# Substitutions in a nanobody against nucleoid-associated protein H7144_14645

The target was the nucleoid-associated protein H7144_14645 from a Phycisphaerae bacterium, possibly just one domain of it. The site combined a helix bearing acidic and hydrophobic side chains, the loop leading into it, and a nearby run of alanines.

Target sequence: MLDALKNLGNLPGLMARAKEMQDKMKQAQEDLARRQFTGDAAAGAVTAVVNGRMEVVKIRIDKSRIDPADTELLEDILVAAIASAQSHAASGIQEEMSKVGAGLGLPPGSLPGM

Starting nanobody (VHH, 118 residues): EVQLVESGGGLVQPGGSLTLSCAASGFTFSLSRIAWYRQAPGKKRELVAGVSRSGRASYMDSVKGRFTISRDNAKNSVYLQMNSLRAEDTAVYYCAALDLSRGAYEYWGQGTLVTVSS

Predicted starting complex, target first:
Amino acid sequence: MLDALKNLGNLPGLMARAKEMQDKMKQAQEDLARRQFTGDAAAGAVTAVVNGRMEVVKIRIDKSRIDPADTELLEDILVAAIASAQSHAASGIQEEMSKVGAGLGLPPGSLPGM
Amino acid sequence: EVQLVESGGGLVQPGGSLTLSCAASGFTFSLSRIAWYRQAPGKKRELVAGVSRSGRASYMDSVKGRFTISRDNAKNSVYLQMNSLRAEDTAVYYCAALDLSRGAYEYWGQGTLVTVSS
């Protein structure tokens, strides 16, 4: 009971800190949505670009290095290139969210997008 | 730990033959596409041959009819039989695996040198 009353007395400060965190997270997500992350497969013969929302924005296939008629190969390599780009985006998201958490005095990995 | 270990490279005369082997461990081999790539000095690494999870083979045009890729899932191994070798086949040959069971990760071996010279 006494600890709950102490927490109630600090409620305006907790609300202000939560608002600041929400605003900083929203800004970071908007910044990440404009960033691009590249991945590749088959030694660069296929590349994919995703943004910070994990949306695929570009695929490039080098037809001089991959037979486009071999659709089973192409499908596997496309999945690999997209997965590579998404892995890089996941790392970039984690880095930006860690900066937001550090600016608020939170331990690394405390925010969504870990 | 994922490992891909190539062997069987060496010096051979034009028109000769070599068999490359790739021993794999540390991932789900039977659910992976396995491929051989090569890289000649000053050139980009290029896909030479691949074998799908079901054993279906594919080849770059310049090696069709001369090279044969095969896999042995019981031994976690892939082979590249290279016949009618030419000077332009000289390169470091790399075994690569695309593990489609977990995020489509590509794994690479360290390479084995093939030299075709008179």

All structures and changes in binding described here were computed rather than measured. Numbering runs sequentially along each chain and follows no antibody scheme. Each variant was made from the baseline, meaning the best design so far, and compared with it. Only improvements were carried forward.

## Ser52 to Arg

When Arg replaced Ser52 in CDR2, predicted affinity fell sharply. Serine had only grazed target Glu72, and the variant could not be placed reliably on the target. Arginine might seem a natural partner for that acid, but it was perhaps too long for the space.

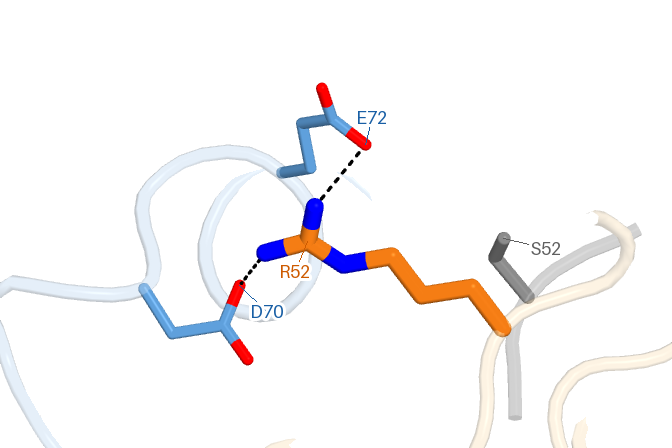
Ser52 to Arg, with the old side chain in gray, the new one in orange, and target Asp70 and Glu72 in blue. Here and below, any dashes link polar atoms that lie close in one sampled model; the discussion ignores those that don't recur across predictions.

## Leu100 to Ile

Leu100 to Ile rendered the nanobody a weaker binder in the prediction. This CDR3 leucine had rested against target Asp76, while isoleucine gave no dependable binding geometry. The two are equal in size, so branching closer to the backbone may have been the problem.

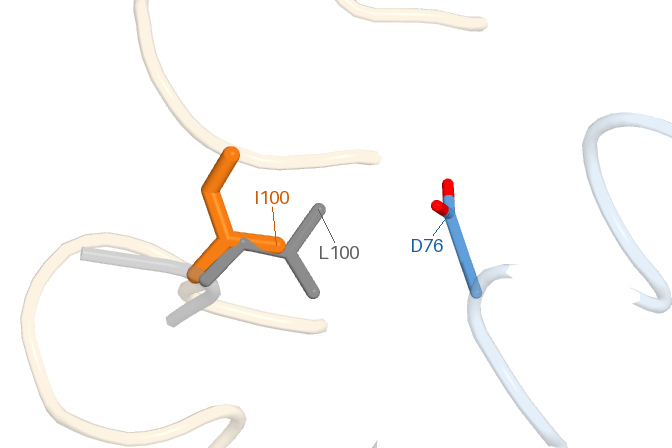
Leu100 to Ile beside target Asp76.

## Leu100 to Phe

With Leu100 to Phe, the binder was predicted to grip the target better. Phenylalanine kept the contact with target Asp76 and reached Val79 as well, while binder Arg33 gained packing against Asp76. The larger ring probably covered more of the helix's nonpolar surface. This variant became the baseline.

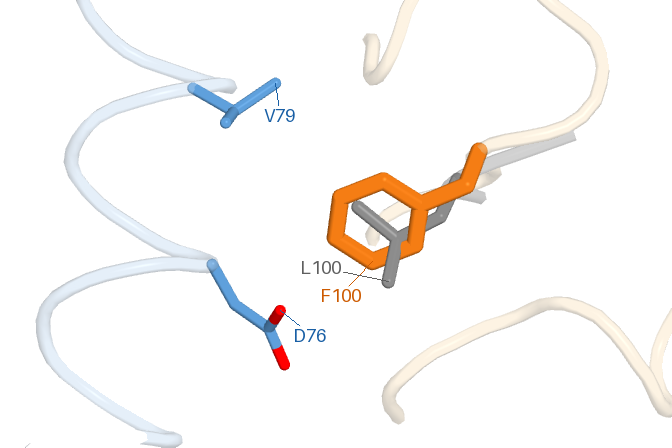
Leu100 to Phe with target Asp76 and Val79.

## Arg33 to Tyr

For the Arg33 to Tyr variant, the modelled interface bound far worse. In CDR1, arginine had lain against target Leu73 and Asp76 and formed a salt bridge with the latter. Tyrosine yielded no trustworthy complex, possibly because its broad, rigid ring fitted poorly against the helix.

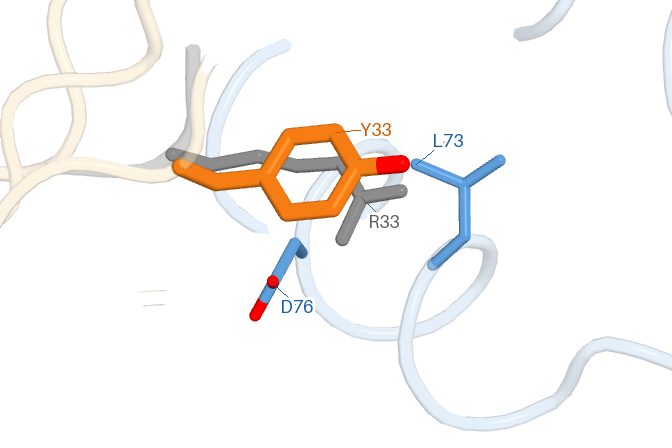
Arg33 to Tyr near target Leu73 and Asp76.

## Glu106 to Val

Putting Val in place of Glu106 caused a large drop in predicted affinity. This CDR3 glutamate had packed against target Ala41 and hydrogen-bonded to the backbone of Ala42. Valine's side chain cannot make that bond, which may explain why no convincing arrangement emerged.

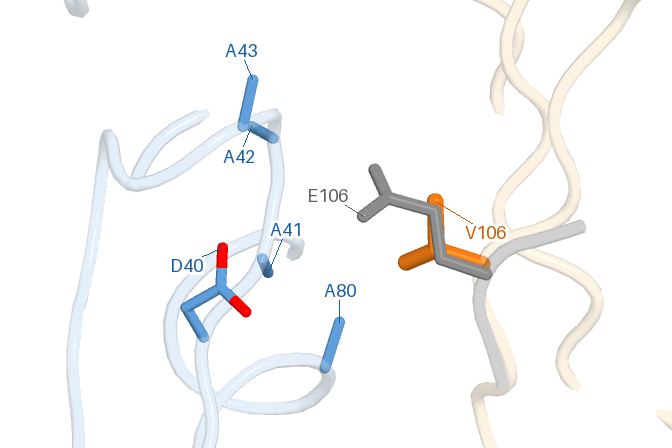
Glu106 to Val with target Asp40, Ala41, Ala42, Ala43 and Ala80.

## Phe100 to Arg

Phe100 to Arg made the binder much less potent in computed binding. The ring had covered target Asp76 and Val79, and with arginine the binder's placement became uncertain. Despite the nearby acid, this position seemed to favor nonpolar packing over a complementary charge.

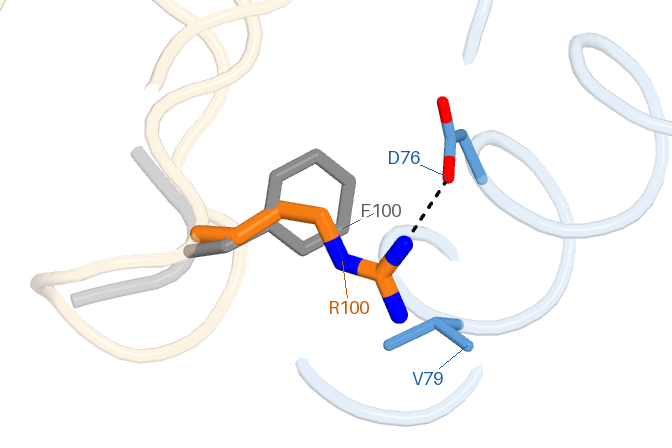
Phe100 to Arg beside target Asp76 and Val79.

## Glu106 to Phe

With Glu106 to Phe, the predicted grip was far weaker, and no reliable complex was found. Phenylalanine offered plenty of nonpolar surface for target Ala41, but that apparently could not replace glutamate's hydrogen bond to the target backbone at Ala42.

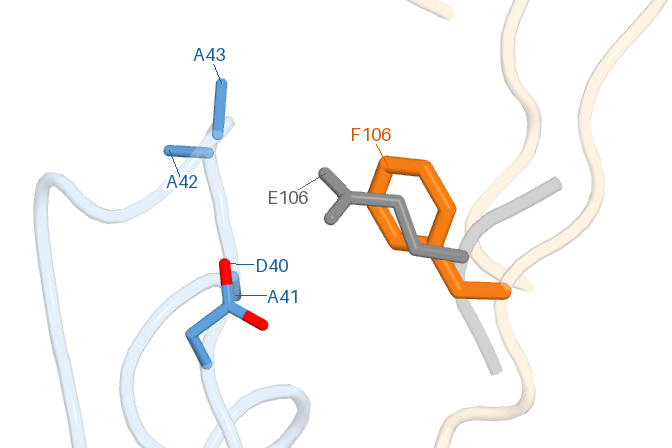
Glu106 to Phe alongside target Asp40 through Ala43.

## Leu98 to His

For the Leu98 to His variant, computed binding was worse. Leucine in CDR3 had touched both Asp76 and Ala80 on the target helix, whereas histidine retained only Ala80. A flat, polar ring was probably a poorer match here than an aliphatic side chain.

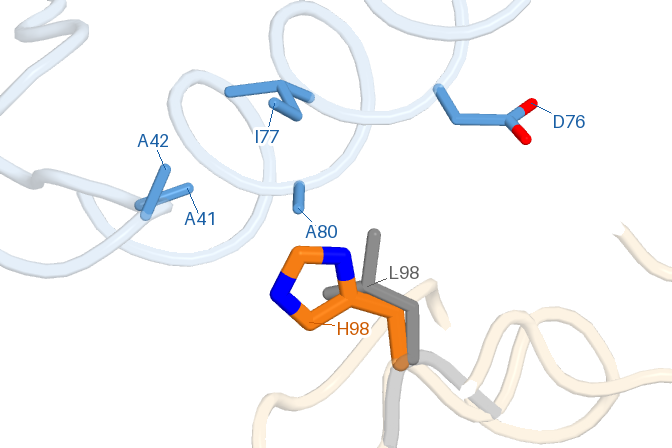
Leu98 to His with target Ala41, Ala42, Asp76, Ile77 and Ala80.

## Leu98 to Ile

When Ile took the place of Leu98, predicted affinity rose. The side chain stayed against target Ala80 and exchanged Asp76 for Ile77, a more hydrophobic partner. Binder Trp108, in the framework, also came to rest on target Ala43. The same swap had hurt at position 100, suggesting that local shape mattered as well as hydrophobicity. The new baseline carried Ile98 and Phe100.

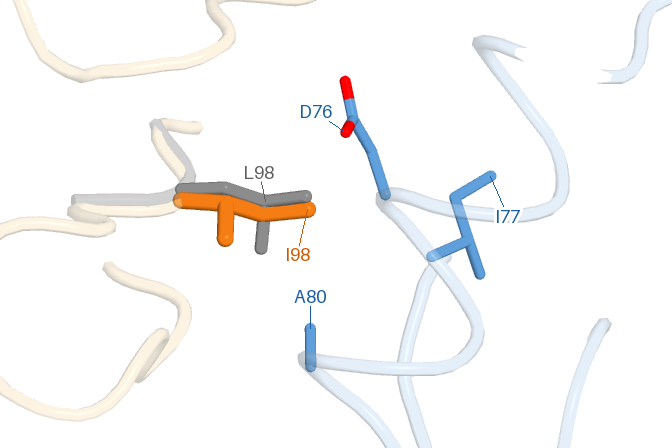
Leu98 to Ile near target Asp76, Ile77 and Ala80.

## Glu106 to Leu

Glu106 to Leu left the nanobody a far weaker predicted binder, with no well-defined position on the target. Leucine is close to glutamate in size, so the result pointed toward the missing carboxylate and its bond to target Ala42, more than toward bulk.

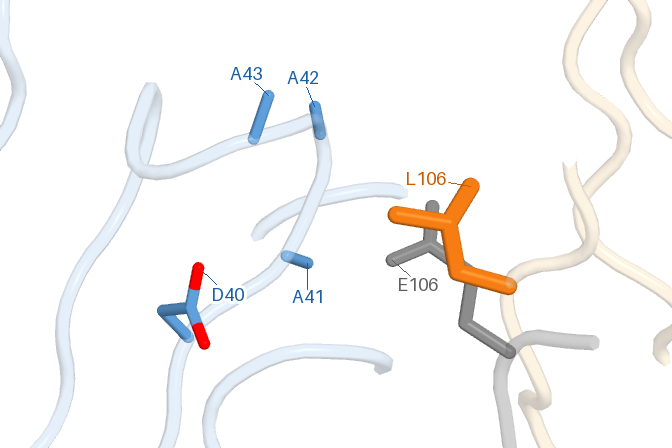
Glu106 to Leu with target Asp40 through Ala43.

## Arg53 to Asn

With Arg53 to Asn, the binder was expected to hold the target about as well as before. The CDR2 salt bridge to target Asp76 disappeared, and asparagine found no lasting partner. Binder Ser54 gained a hydrogen bond to target Glu72, which may have compensated, or the bridge may simply have contributed little. The baseline kept Arg53.

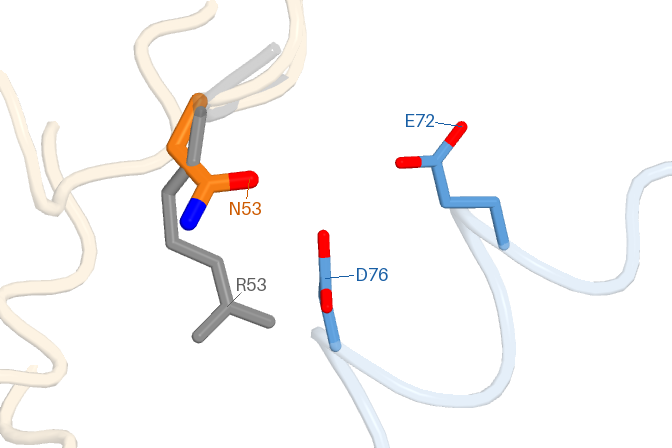
Arg53 to Asn near target Glu72 and Asp76.

## Ser52 to Pro

For the Ser52 to Pro variant, the modelled interface bound much as it had. In this baseline, serine hydrogen-bonded to target Glu72, and proline packed against that residue instead. Taken with the arginine result, this suggested that compactness mattered more than the hydroxyl. Ser52 stayed.

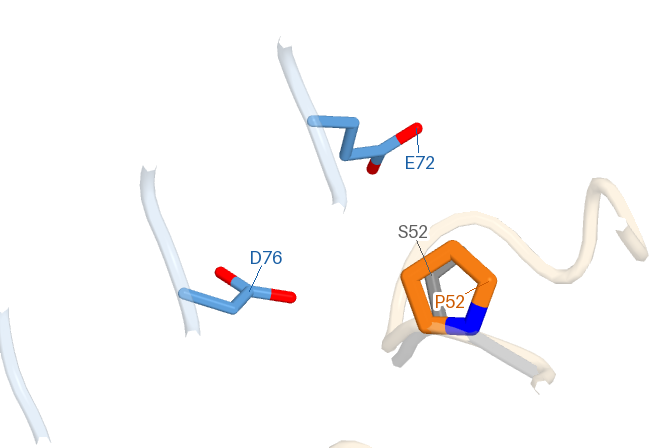
Ser52 to Pro with target Glu72 and Asp76.

## Gly103 to Tyr

When Tyr went in for Gly103, predicted affinity held roughly steady. Either residue at this CDR3 position only brushed target Ala83. Binder Tyr105 gained packing against target Ser87, while binder Arg45 lost a backbone hydrogen bond to target Arg65. Those changes may have offset each other, and Gly103 was retained.

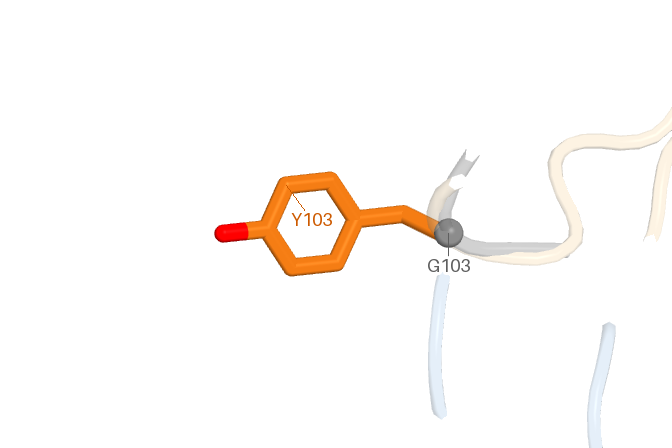
Gly103 to Tyr, with no target residue near enough to be drawn.

## Arg53 to Lys

Arg53 to Lys made the binder neither clearly more nor less potent in the prediction. Lysine preserved the positive charge but lost the salt bridge to target Asp76 and made no persistent contact. As with asparagine, the bridge looked dispensable, though the baseline was unchanged.

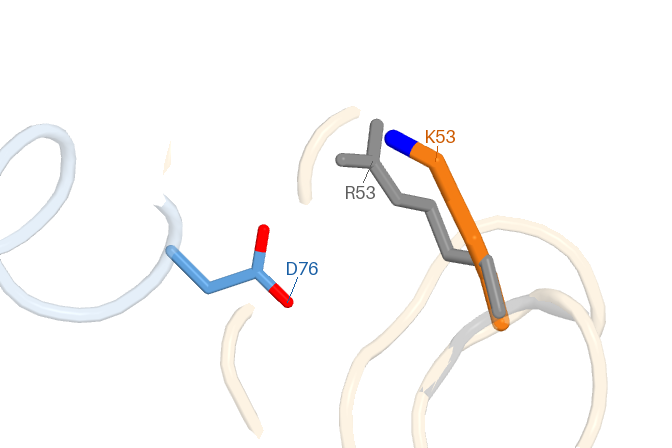
Arg53 to Lys beside target Asp76.

## Arg56 to Ser

With Arg56 to Ser, the computed grip was about the same. This CDR2 arginine had formed a salt bridge with target Glu72, which serine scarcely reached. Ion pairs often yield little net benefit because water also solvates both partners well, and that may have applied here. Arg56 remained.

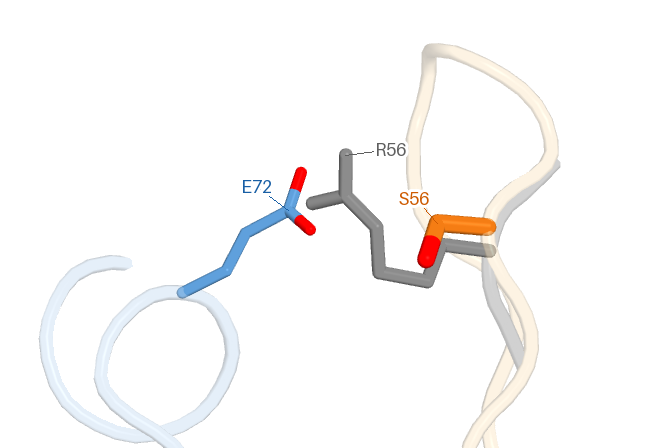
Arg56 to Ser beside target Glu72.

## Glu106 to Arg

For the Glu106 to Arg variant, predicted binding was far worse, with no credible docked structure. Arginine is polar, but its side chain donates hydrogen bonds where glutamate's accepts them. Like valine, phenylalanine and leucine, it presumably could not satisfy the backbone NH of target Ala42.

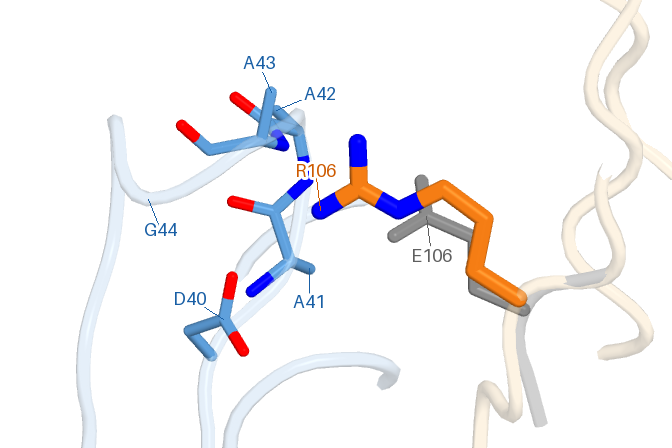
Glu106 to Arg, overlaid on the baseline's pose, with target Asp40 through Gly44.

## Ile98 to Gly

Swapping Ile98 for Gly sent predicted affinity steeply down and left the binding mode unresolved. Glycine has no side chain to fill the space against target Ile77 and Ala80, and its flexibility may also have loosened CDR3.

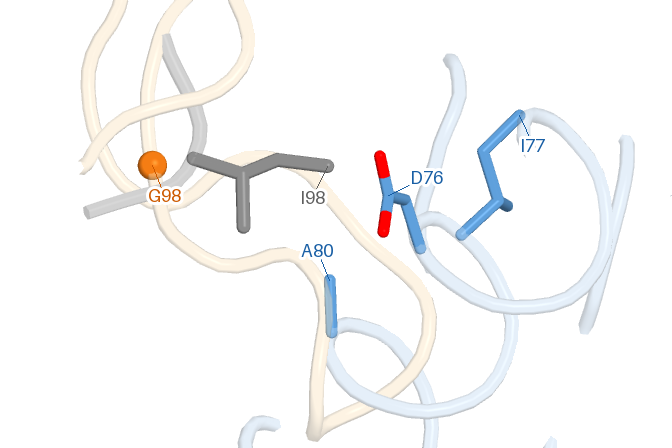
Ile98 to Gly, superimposed on the baseline's pose, with target Asp76, Ile77 and Ala80.

## Arg33 to Asp

Arg33 to Asp rendered the nanobody a stronger predicted binder. Aspartate still packed against target Asp76, but it lost the Leu73 contact and replaced a salt bridge with two neighboring negative charges. Those local contacts did not explain the gain.

Farther away, binder Lys44 and Glu46 gained packing against target Arg65, and binder Leu47 formed a backbone-to-backbone hydrogen bond with it. The shorter side chain may have let the framework settle against that loop, which bulky tyrosine might not have allowed. The substitution was kept.

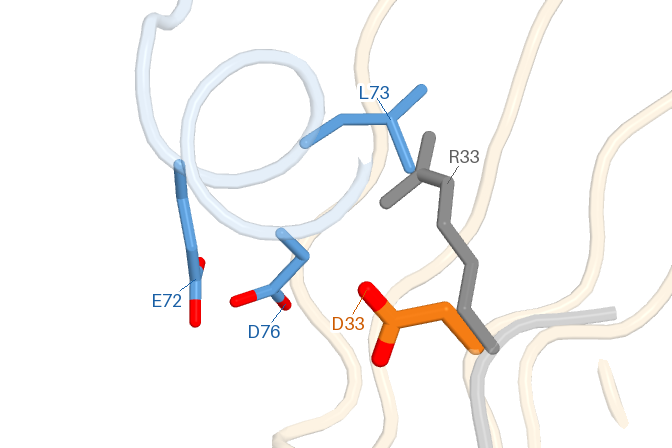
Arg33 to Asp with target Glu72, Leu73 and Asp76.

## The resulting design

The best design combined Arg33 to Asp, Leu98 to Ile and Leu100 to Phe. Its predicted binding was far better than that of the starting nanobody, and its interface was modelled with moderate confidence.

Final sequence: EVQLVESGGGLVQPGGSLTLSCAASGFTFSLSDIAWYRQAPGKKRELVAGVSRSGRASYMDSVKGRFTISRDNAKNSVYLQMNSLRAEDTAVYYCAAIDFSRGAYEYWGQGTLVTVSS

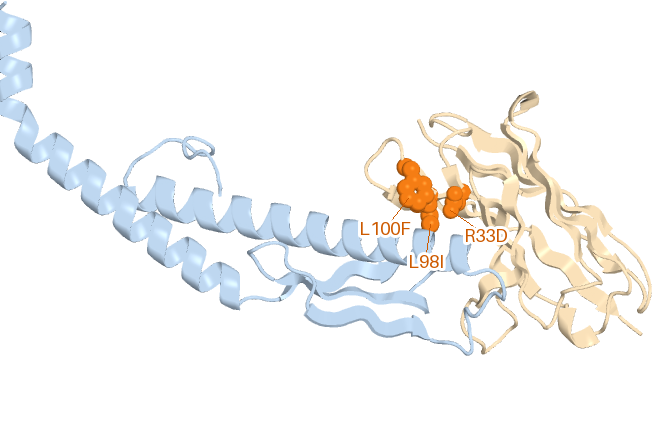
The whole final complex, with the target in pale blue, the binder in pale orange and side chains that differ from the start as orange spheres.

## What this target wants from a binder

The predictions favored well-fitted hydrophobic side chains in CDR3 against the target helix. Binder position 98 did best with isoleucine, against target Ile77 and Ala80, and position 100 with phenylalanine, over target Asp76 and Val79. They argued against histidine or glycine at 98, and against isoleucine or arginine at 100. They also strongly favored keeping binder Glu106, probably as a hydrogen-bond acceptor for the target backbone at Ala42, since every replacement tried fared far worse.

The framework shared in the final interface. Binder Tyr37, Arg45 and Trp108 met the target's alanine run, while Lys44 through Leu47 and Met60 lay along the target loop from Arg65 to Pro68. None of these binder positions was varied, so their preferences remained untested.

Matching the target's acids with positive charge was a poor guide. The salt bridges from binder Arg53 and Arg56 could each be lost at little predicted cost, and position 33 did best with aspartate. Near target Glu72 and Asp76, the predictions favored compact side chains at binder positions 33 and 52, with tyrosine at 33 and arginine at 52 the choices to avoid.